Substitutions in an antibody Fv against a bacterial riboflavin kinase

The binder covered a patch of strands, loops and a helix on a Pseudomonadota riboflavin kinase, where leucines lay among acidic side chains and a histidine. All structures and binding effects here were predicted rather than measured, and could be mistaken.

Target: MMTDTTRIELEGHVCPGRGEAAGFTSLEWVIVEFRKALGFIPWPGTFNLRMRGASWDRARRRLRATAGIPIAPRAGFCAAKCFGVHIAGHLTGAVVFPAMPDYPDDKFEIVAPLPIRETLGLQDGDLVNLSLDLATSARRGGLPA

Starting Fv: VH: EVQLVQSGAEVKKPGASVKVSCKASGYTFLYLLLYWVRQAPGQGLEWIGEILPALGLTNFNEKFKSRATLTVDTSTSTAYLELSSLRSEDTAVYYCARGYTLSYWGQGTLVTVSS VL: DIQMTQSPSSLSASVGDRVTITCKASQNVSSFVAWFQQKPGKAPKGLIYSASRLQSGVPSRFSGSGSGTDFTLTISSLQPEDFATYYCQQYRSRPQTFGQGTKVEIK

Co-folded model of the target and the binder:
């Protein structure tokens, strides 16, 4: 019998965003909500990865089944959930999963308190490893926690 | 383009400490992930550790953890490696390097440990 | 620690030769492998990262391949400036580790 782990190891390739994330992450209510939920103020925009392969397909199913850190829907914006992540073994951020039926199956969007591309010296297409900590989602239980 | 300029060569006695500097030219020093690597004469490369100035995060090769200290001075955009309790086998060229893929390297600092 | 074992430790070659250097990781490192060139008295210079991607400014005669545990650096037509020592490195897991080096010498 295999023991479960609370950590998922993933890798993806840097890709450009759609150009809208900097505007969204600069909205006052977004900053407040992410600071409350994540414990940091996000750097404007998102760090984007293209995800592929059987390893990703398995991980995506597990992440879909995991509660995460919820982001409540607002007028004009769907709900989302987040997972804490270590990027390249160093940087702490969070993966954001919008609750949209047509959200791409192969995309990771990451918010962090600093500019990930510049910090790591990354360009489009570069390979990056990630470590998601699923155990952090459990500690977000009700009022006593 | 980022440039990494290191301090000059040092000669030290066993048991002493050495502090090597690495000055980065660039707007983004706070977000610059810096690695330290050494190379003994005629030998290969050995990772010592890394520092991210904005967060004060350090990680070390276990071999060096008890003797190595990594610091930064953000006002001068300079990173420092301090290695204490020097031995003759610490004689090496010490490099700072930038980036997750070690894309840019300083010119190296020779540290010679001899009596 | 993940060990990186290069072969050969040295080789002799002539200008124009095709040179192949291999590197074997003791554990799966996916494609988190880089290759470096070092000339005497100089800092290492990055050549390849992510197993197969050229660093900026590196001539196209250099190429890398491999995934998992077995990696190869190829120089398609050796030039006089390519006589140097070459190192592989894994950067998937700490501590990042380097191969022992392969010295490429003039025949």
């Amino acid at each position: 019998m295999m023991t479960d782990t609370t950590r998922i190891e993933l890798e993806g390739h840097v890709c450009p965003g759609r150009g809208e994330a900097a505007g969204f992450t600069s909205l006052e209510w977004v900053i407040v909500e992410f600071r409350k939920a994540l414990g940091f103020i996000p750097w404007p925009g998102t760090f984007n990865l293209r995800m592929r392969g059987a390893s990703w397909d398995r991980a995506r199913r597990r992440l879909r089944a995991t509660a995460g850190i919820p982001i409540a829907p607002r007028a004009g914006f769907c709900a989302a959930k987040c997972f804490g992540v270590h990027i390249a073994g160093h940087l702490t951020g969070a993966v954001v999963f919008p609750a949209m039926p047509d959200y791409p199956d192969d995309k990771f969007e990451i918010v962090a308190p600093l500019p990930i591309r510049e910090t790591l010296g990354l360009q489009d297409g570069d390979l990056v490893n990630l470590s998601l900590d699923l155990a952090t989602s459990a500690r977000r239980g009700g009022l006593p926690a | 383009e980022v440039q990494l300029v290191q301090s000059g060569a040092e000669v030290k006695k066993p048991g002493a400490s050495v502090k090597v500097s690495c000055k980065a030219s660039g707007y983004t020093f706070l977000y610059l992930l810096l690695y330290w690597v050494r190379q003994a004469p005629g030998q290969g490369l050995e990772w010592i550790g890394e520092i991210l100035p904005a967060l004060g995060l350090t990680n070390f090769n276990e071999k060096f953890k008890s003797r190595a200290t990594l610091t930064v001075d953000t006002s001068t955009s300079t990173a420092y490696l301090e290695l204490s309790s020097l031995r003759s086998e610490d004689t090496a060229v010490y490099y700072c390097a930038r980036g997750y893929t070690l894309s840019y390297w300083g010119q190296g600092t020779l540290v010679t440990v001899s009596s | 620690d993940i060990q990186m074992t290069q072969s050969p430790s040295s080789l002799s070659a002539s200008v124009g030769d095709r040179v192949t250097i291999t590197c074997k990781a003791s554990q799966n490192v996916s494609s988190f492998v880089a290759w470096f060139q070092q000339k005497p008295g100089k800092a290492p210079k990055g050549l390849i990262y992510s197993a197969s991607r050229l660093q900026s400014g590196v001539p196209s005669r250099f190429s890398g391949s491999g995934s998992g545990t077995d990696f190869t650096l190829t120089i398609s037509s050796l030039q006089p400036e390519d006589f140097a020592t070459y190192y592989c490195q894994q950067y998937r897991s700490r501590p990042q580790t380097f191969g022992q080096g392969t010295k490429v010498e003039i025949k």

HC and LC mark the binder's heavy and light chains, numbered sequentially along each, not by an antibody scheme.

For the first step, HC E50->Q, HC Y100->F and LC Y49->P, predicted affinity fell sharply from the start. No reliable pose emerged. The original side chains had hydrogen bonded to target H90, N129 and D126 respectively, so weakening several polar anchors together may have been too much.

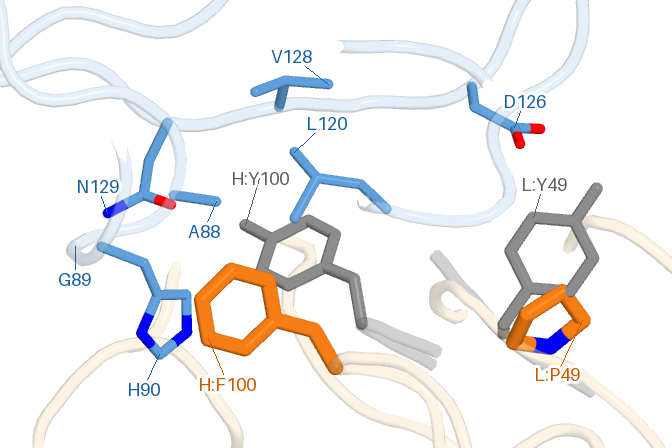
HC Y100->F and LC Y49->P overlaid on the earlier pose near target L120, D126 and N129, with old side chains gray, new ones orange and the target blue. Each close-up shows one of several predicted models, with close polar atoms joined by dashes; the text goes by what most predictions agree on, which may be fewer bonds.

HC E50->N, LC F32->N and LC R94->L came out as probably far looser than the start, with no dependable placement. HC E50 and LC R94 had both bonded to target H90, while LC F32 had rested against target E11 and L127 through N129, a surface asparagine would struggle to cover.

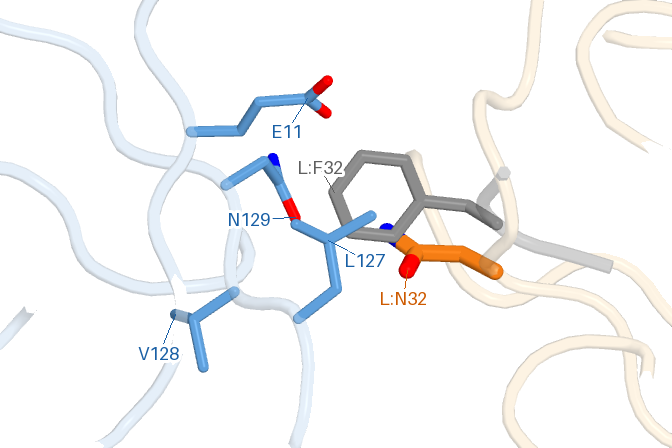
LC F32->N beside target E11, L127, V128 and N129.

HC Y100->N, HC T101->N and LC Q55->R, placed in the starting design, shifted modelled binding very unfavorably. The pose was uncertain. Only HC Y100 had made steady contact, including with target A88, L120 and L122, making its lost ring the likeliest cause.

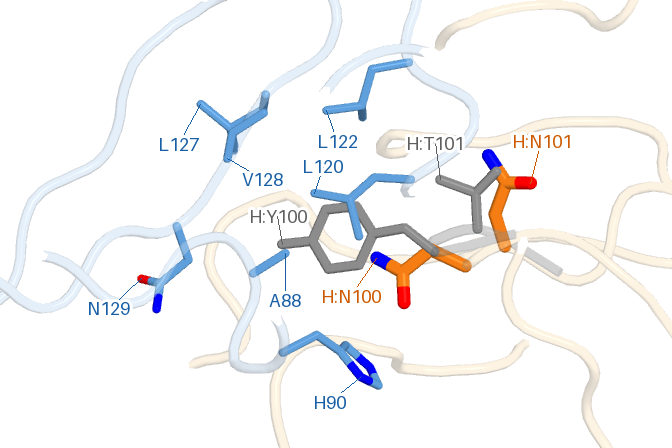
HC Y100->N and HC T101->N near target H90, L120 and L122.

Next came HC L32->R, HC L57->Q and HC G99->N, which enhanced predicted binding. Where the leucines had done little, HC R32 lay against target E118 and bonded to its backbone, and HC Q57 bonded to the backbone of target H90. HC N99 only grazed target L120 and G121. Reaching exposed backbone with polar side chains plausibly outweighed the bonds lost by HC R98 and LC R94, though credit could not be divided. All three were carried forward.

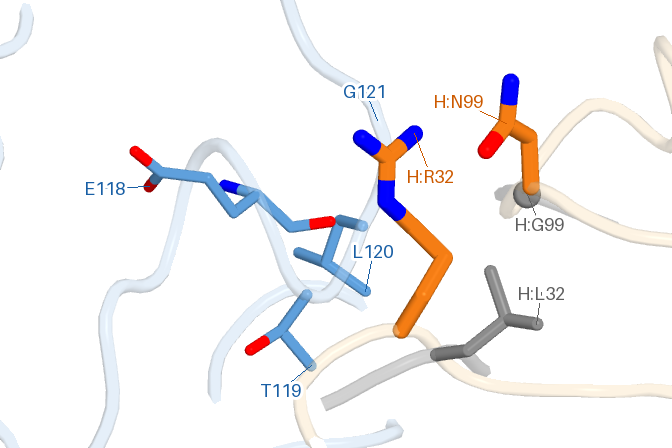
HC L32->R and HC G99->N beside target E118 through G121.

Computed for HC Y31->F, HC Y35->E and HC Y100->L: weaker binding than the best design so far. HC F31 still covered target W43, L114 and P115, but HC E35 hardly reached target H90. HC L100 kept only H90, giving up the hydrophobic patch and the bonds to target L120 and N129. Leucine was probably too small there.

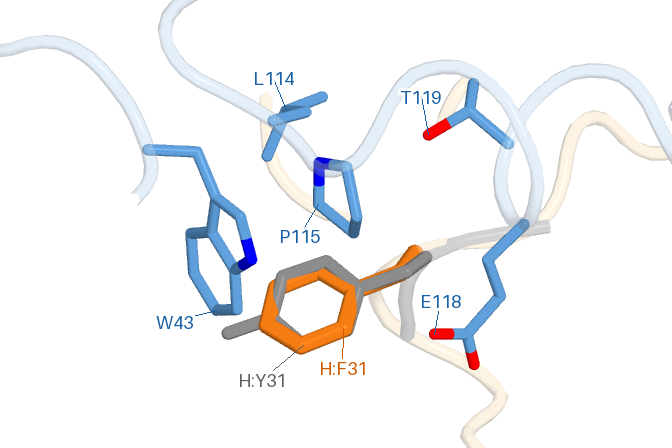
HC Y31->F against target W43, L114 and P115.

For HC Y100->W, predicted affinity rose. Tryptophan retained the packing on target A88, H90, L120 and L122 and the backbone bond with L120, and also reached V128. The bond to target N129 disappeared, suggesting that a broad ring mattered more than the hydroxyl. Elsewhere, HC T28 bonded to target E118 and LC Y49 to target Q123. Tryptophan joined the best design so far.

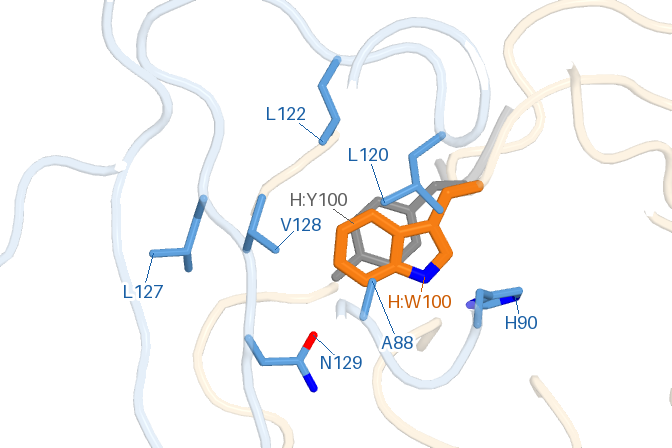
HC Y100->W among target A88, H90, L120, L122 and V128.

HC T28->H, HC Y35->S and LC R53->E were flagged as probably looser. HC H28 still bonded to target E118, but HC S35 lost tyrosine's bond to target H90. LC R53 had bonded to the backbone of target G125 and formed a salt bridge with D126. Glutamate did neither, and was likely repelled by that aspartate.

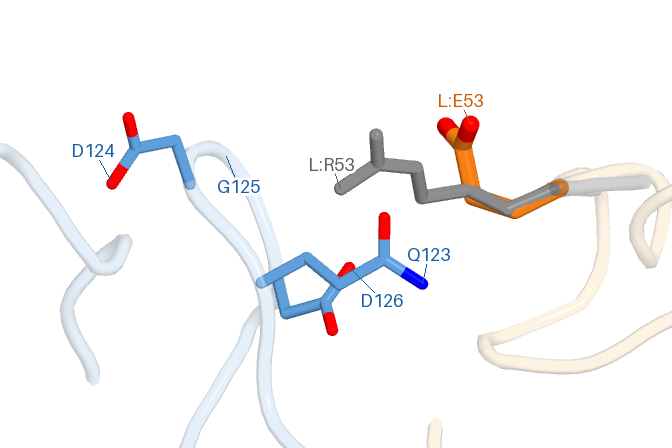
LC R53->E near target G125 and D126.

LC F32->P, placed in the best design so far, moved predicted binding steeply downward and left no trustworthy pose. Proline could not replace the ring over target E11 and L127 through N129, and may also have distorted the binder's loop.

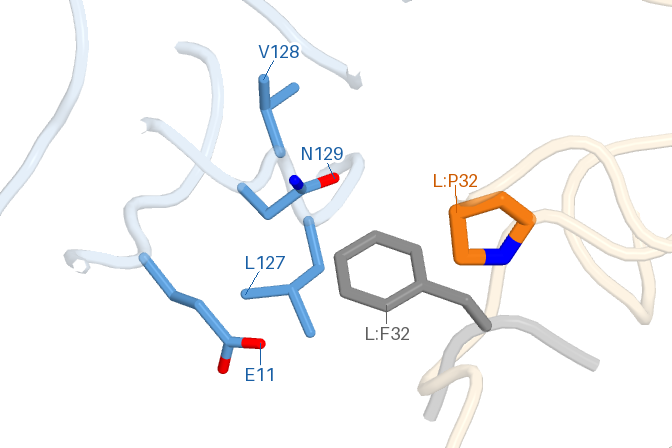
LC F32->P beside target E11 and L127 through N129.

The following step tested HC Y31->F, HC N99->M and LC Y49->G, and modelled binding was greatly diminished. HC F31 kept its packing but lost a backbone bond with target T119, and HC M99 only brushed target L120 and G121. Glycine erased the bonds from LC Y49 to target Q123 and D126, perhaps the largest cost.

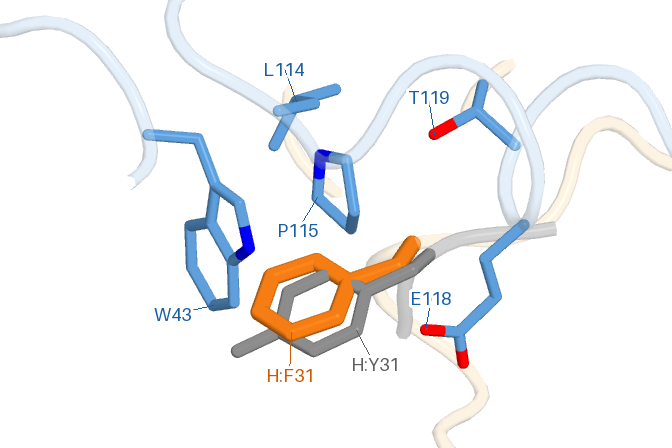
HC Y31->F near target W43, P115 and T119.

The calculation for HC L33->F gave essentially unaltered binding. Phenylalanine preserved leucine's packing on target H90 and T119 and its backbone bond with T119, adding contact with L91 and L120. The site apparently had room, but the extra contact brought no clear gain, so leucine stayed.

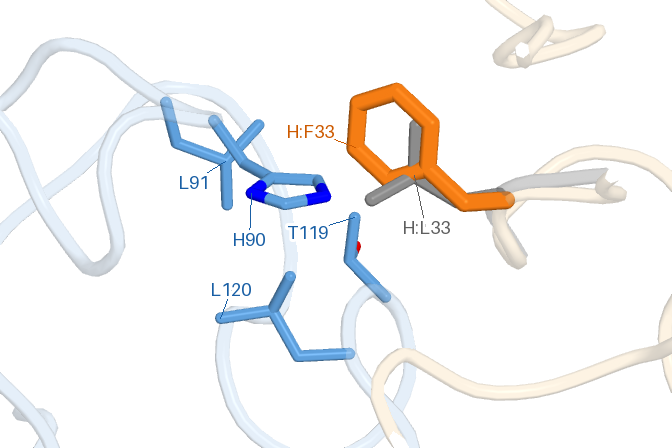
HC L33->F among target H90, L91, T119 and L120.

With HC L33->F, HC Y35->K and LC F32->L, expected affinity dropped a long way. HC K35 lost the bond to target H90, LC L32 no longer covered target E11 or V128, and HC F33 lost its backbone bond with target T119. Since HC F33 had been tolerated alone, its companions were the stronger suspects.

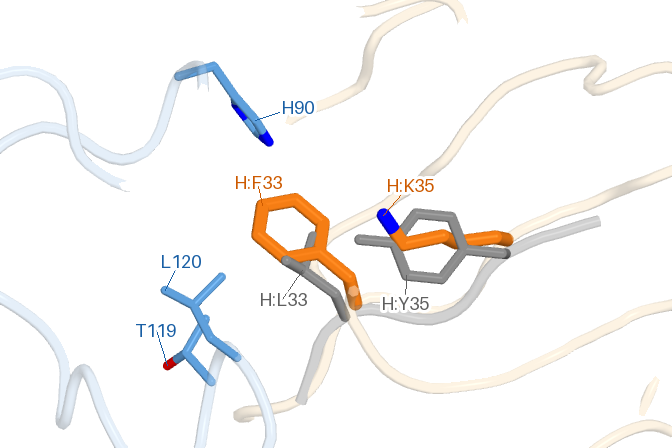
HC L33->F and HC Y35->K near target H90 and T119.

HC Y31->W was probably indistinguishable from the best design so far in the prediction. Tryptophan covered target W43, L114, P115 and E118 as tyrosine had, and kept the backbone bonding to T119. The larger ring found no new partner, while HC T28 and HC Y35 lost hydrogen bonds. Tyrosine was retained.

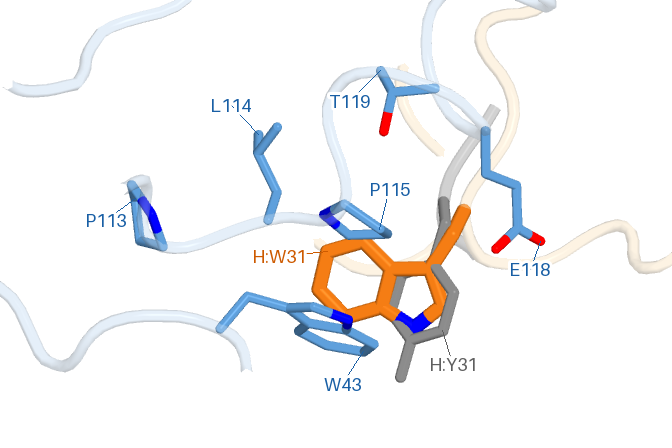
HC Y31->W against target W43, L114, P115 and E118.

Adding HC R32->I, LC S30->D and LC R92->H pushed computed binding strongly the unfavorable way, without a credible pose. Isoleucine's side chain could not reproduce arginine's bond to target E118, and aspartate put a negative charge where serine had bonded to target E11. Either could have hurt. LC R92 had only skimmed target E9 and N129.

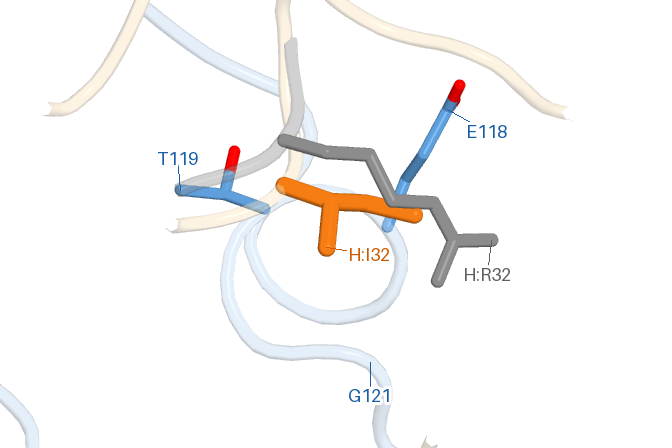
HC R32->I overlaid on the earlier pose near target E118 and T119.

Another step examined HC L52->K, HC N99->L and LC F32->L. Predicted binding was much reduced, and the model could not place the binder with confidence. Lysine brought charge to a position that had packed on target L114 and T119, HC N99 had lain against target G121, and LC 32 again lost its ring. Their separate costs were unresolved.

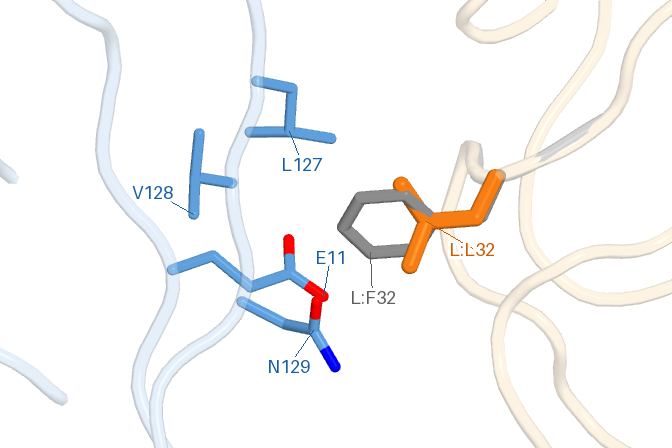
LC F32->L overlaid on the earlier pose beside target E11 and L127 through N129.

The computed result for HC L33->R was far weaker binding. Arginine kept contact with target H90 and the backbone bond with T119, but stopped packing on T119, and neighboring HC T28 and HC Y31 lost their contacts with target E118. A site that accepted leucine and phenylalanine seemed unable to accommodate a long, charged side chain.

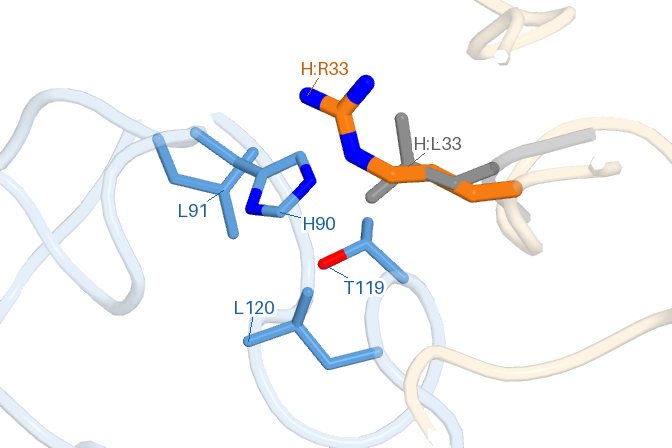
HC L33->R near target H90, T119 and L120.

For HC R32->H, HC Q57->M and LC F32->H, modelled affinity fell. HC H32 maintained arginine's contacts with target E118, and LC H32 bonded to target E11 while still covering L127 through N129. HC M57, however, lost the bond to the backbone of target H90, and HC L33 slipped off H90 too, which may explain the decline.

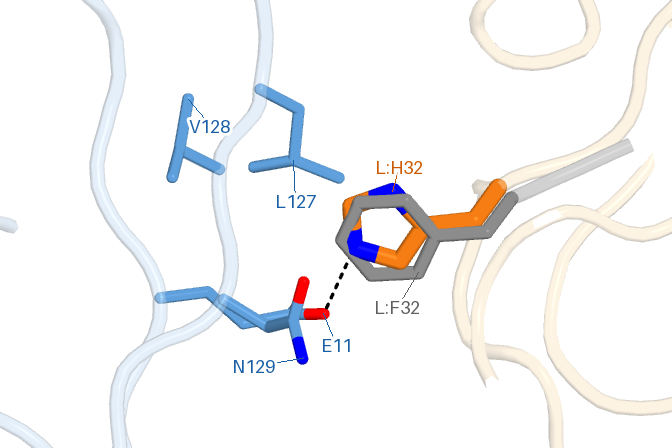
LC F32->H beside target E11, L127, V128 and N129.

The best design overall carried HC L32->R, HC L57->Q, HC G99->N and HC Y100->W. It was predicted to bind far better than the start, with a confidently modelled interface.

Final Fv: VH: EVQLVQSGAEVKKPGASVKVSCKASGYTFLYRLLYWVRQAPGQGLEWIGEILPALGQTNFNEKFKSRATLTVDTSTSTAYLELSSLRSEDTAVYYCARNWTLSYWGQGTLVTVSS VL: DIQMTQSPSSLSASVGDRVTITCKASQNVSSFVAWFQQKPGKAPKGLIYSASRLQSGVPSRFSGSGSGTDFTLTISSLQPEDFATYYCQQYRSRPQTFGQGTKVEIK

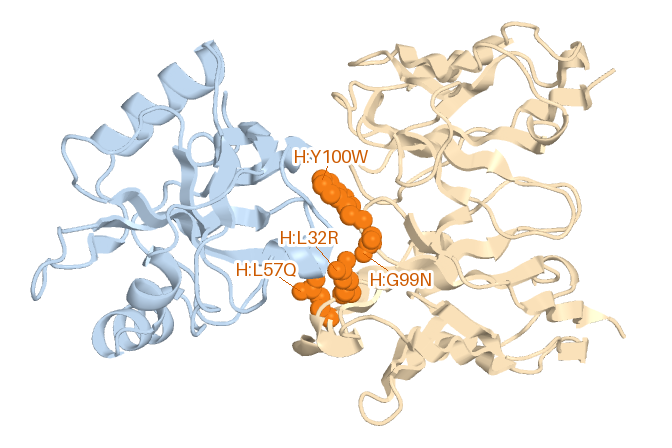
The final complex, with the target pale blue, the binder pale orange and changed side chains as orange spheres.

The predictions favored large rings at the hydrophobic contacts: tryptophan at HC 100 over target A88, H90, L120, L122 and V128, phenylalanine at LC 32 over L127 through N129, and tyrosine or tryptophan at HC 31 over W43, L114 and P115. HC 33 took leucine or phenylalanine. Around these, the favored design supplied polar partners: HC R32 for target E118, HC Y35, E50 and Q57 for target H90, and LC Y49 and R53 for target D126. The clearest things to avoid were proline at LC 32 and arginine at HC 33. Evidence from combined substitutions also argued, less firmly, against smaller side chains at HC 100 or LC 32, and against acidic ones facing target E11 or D126.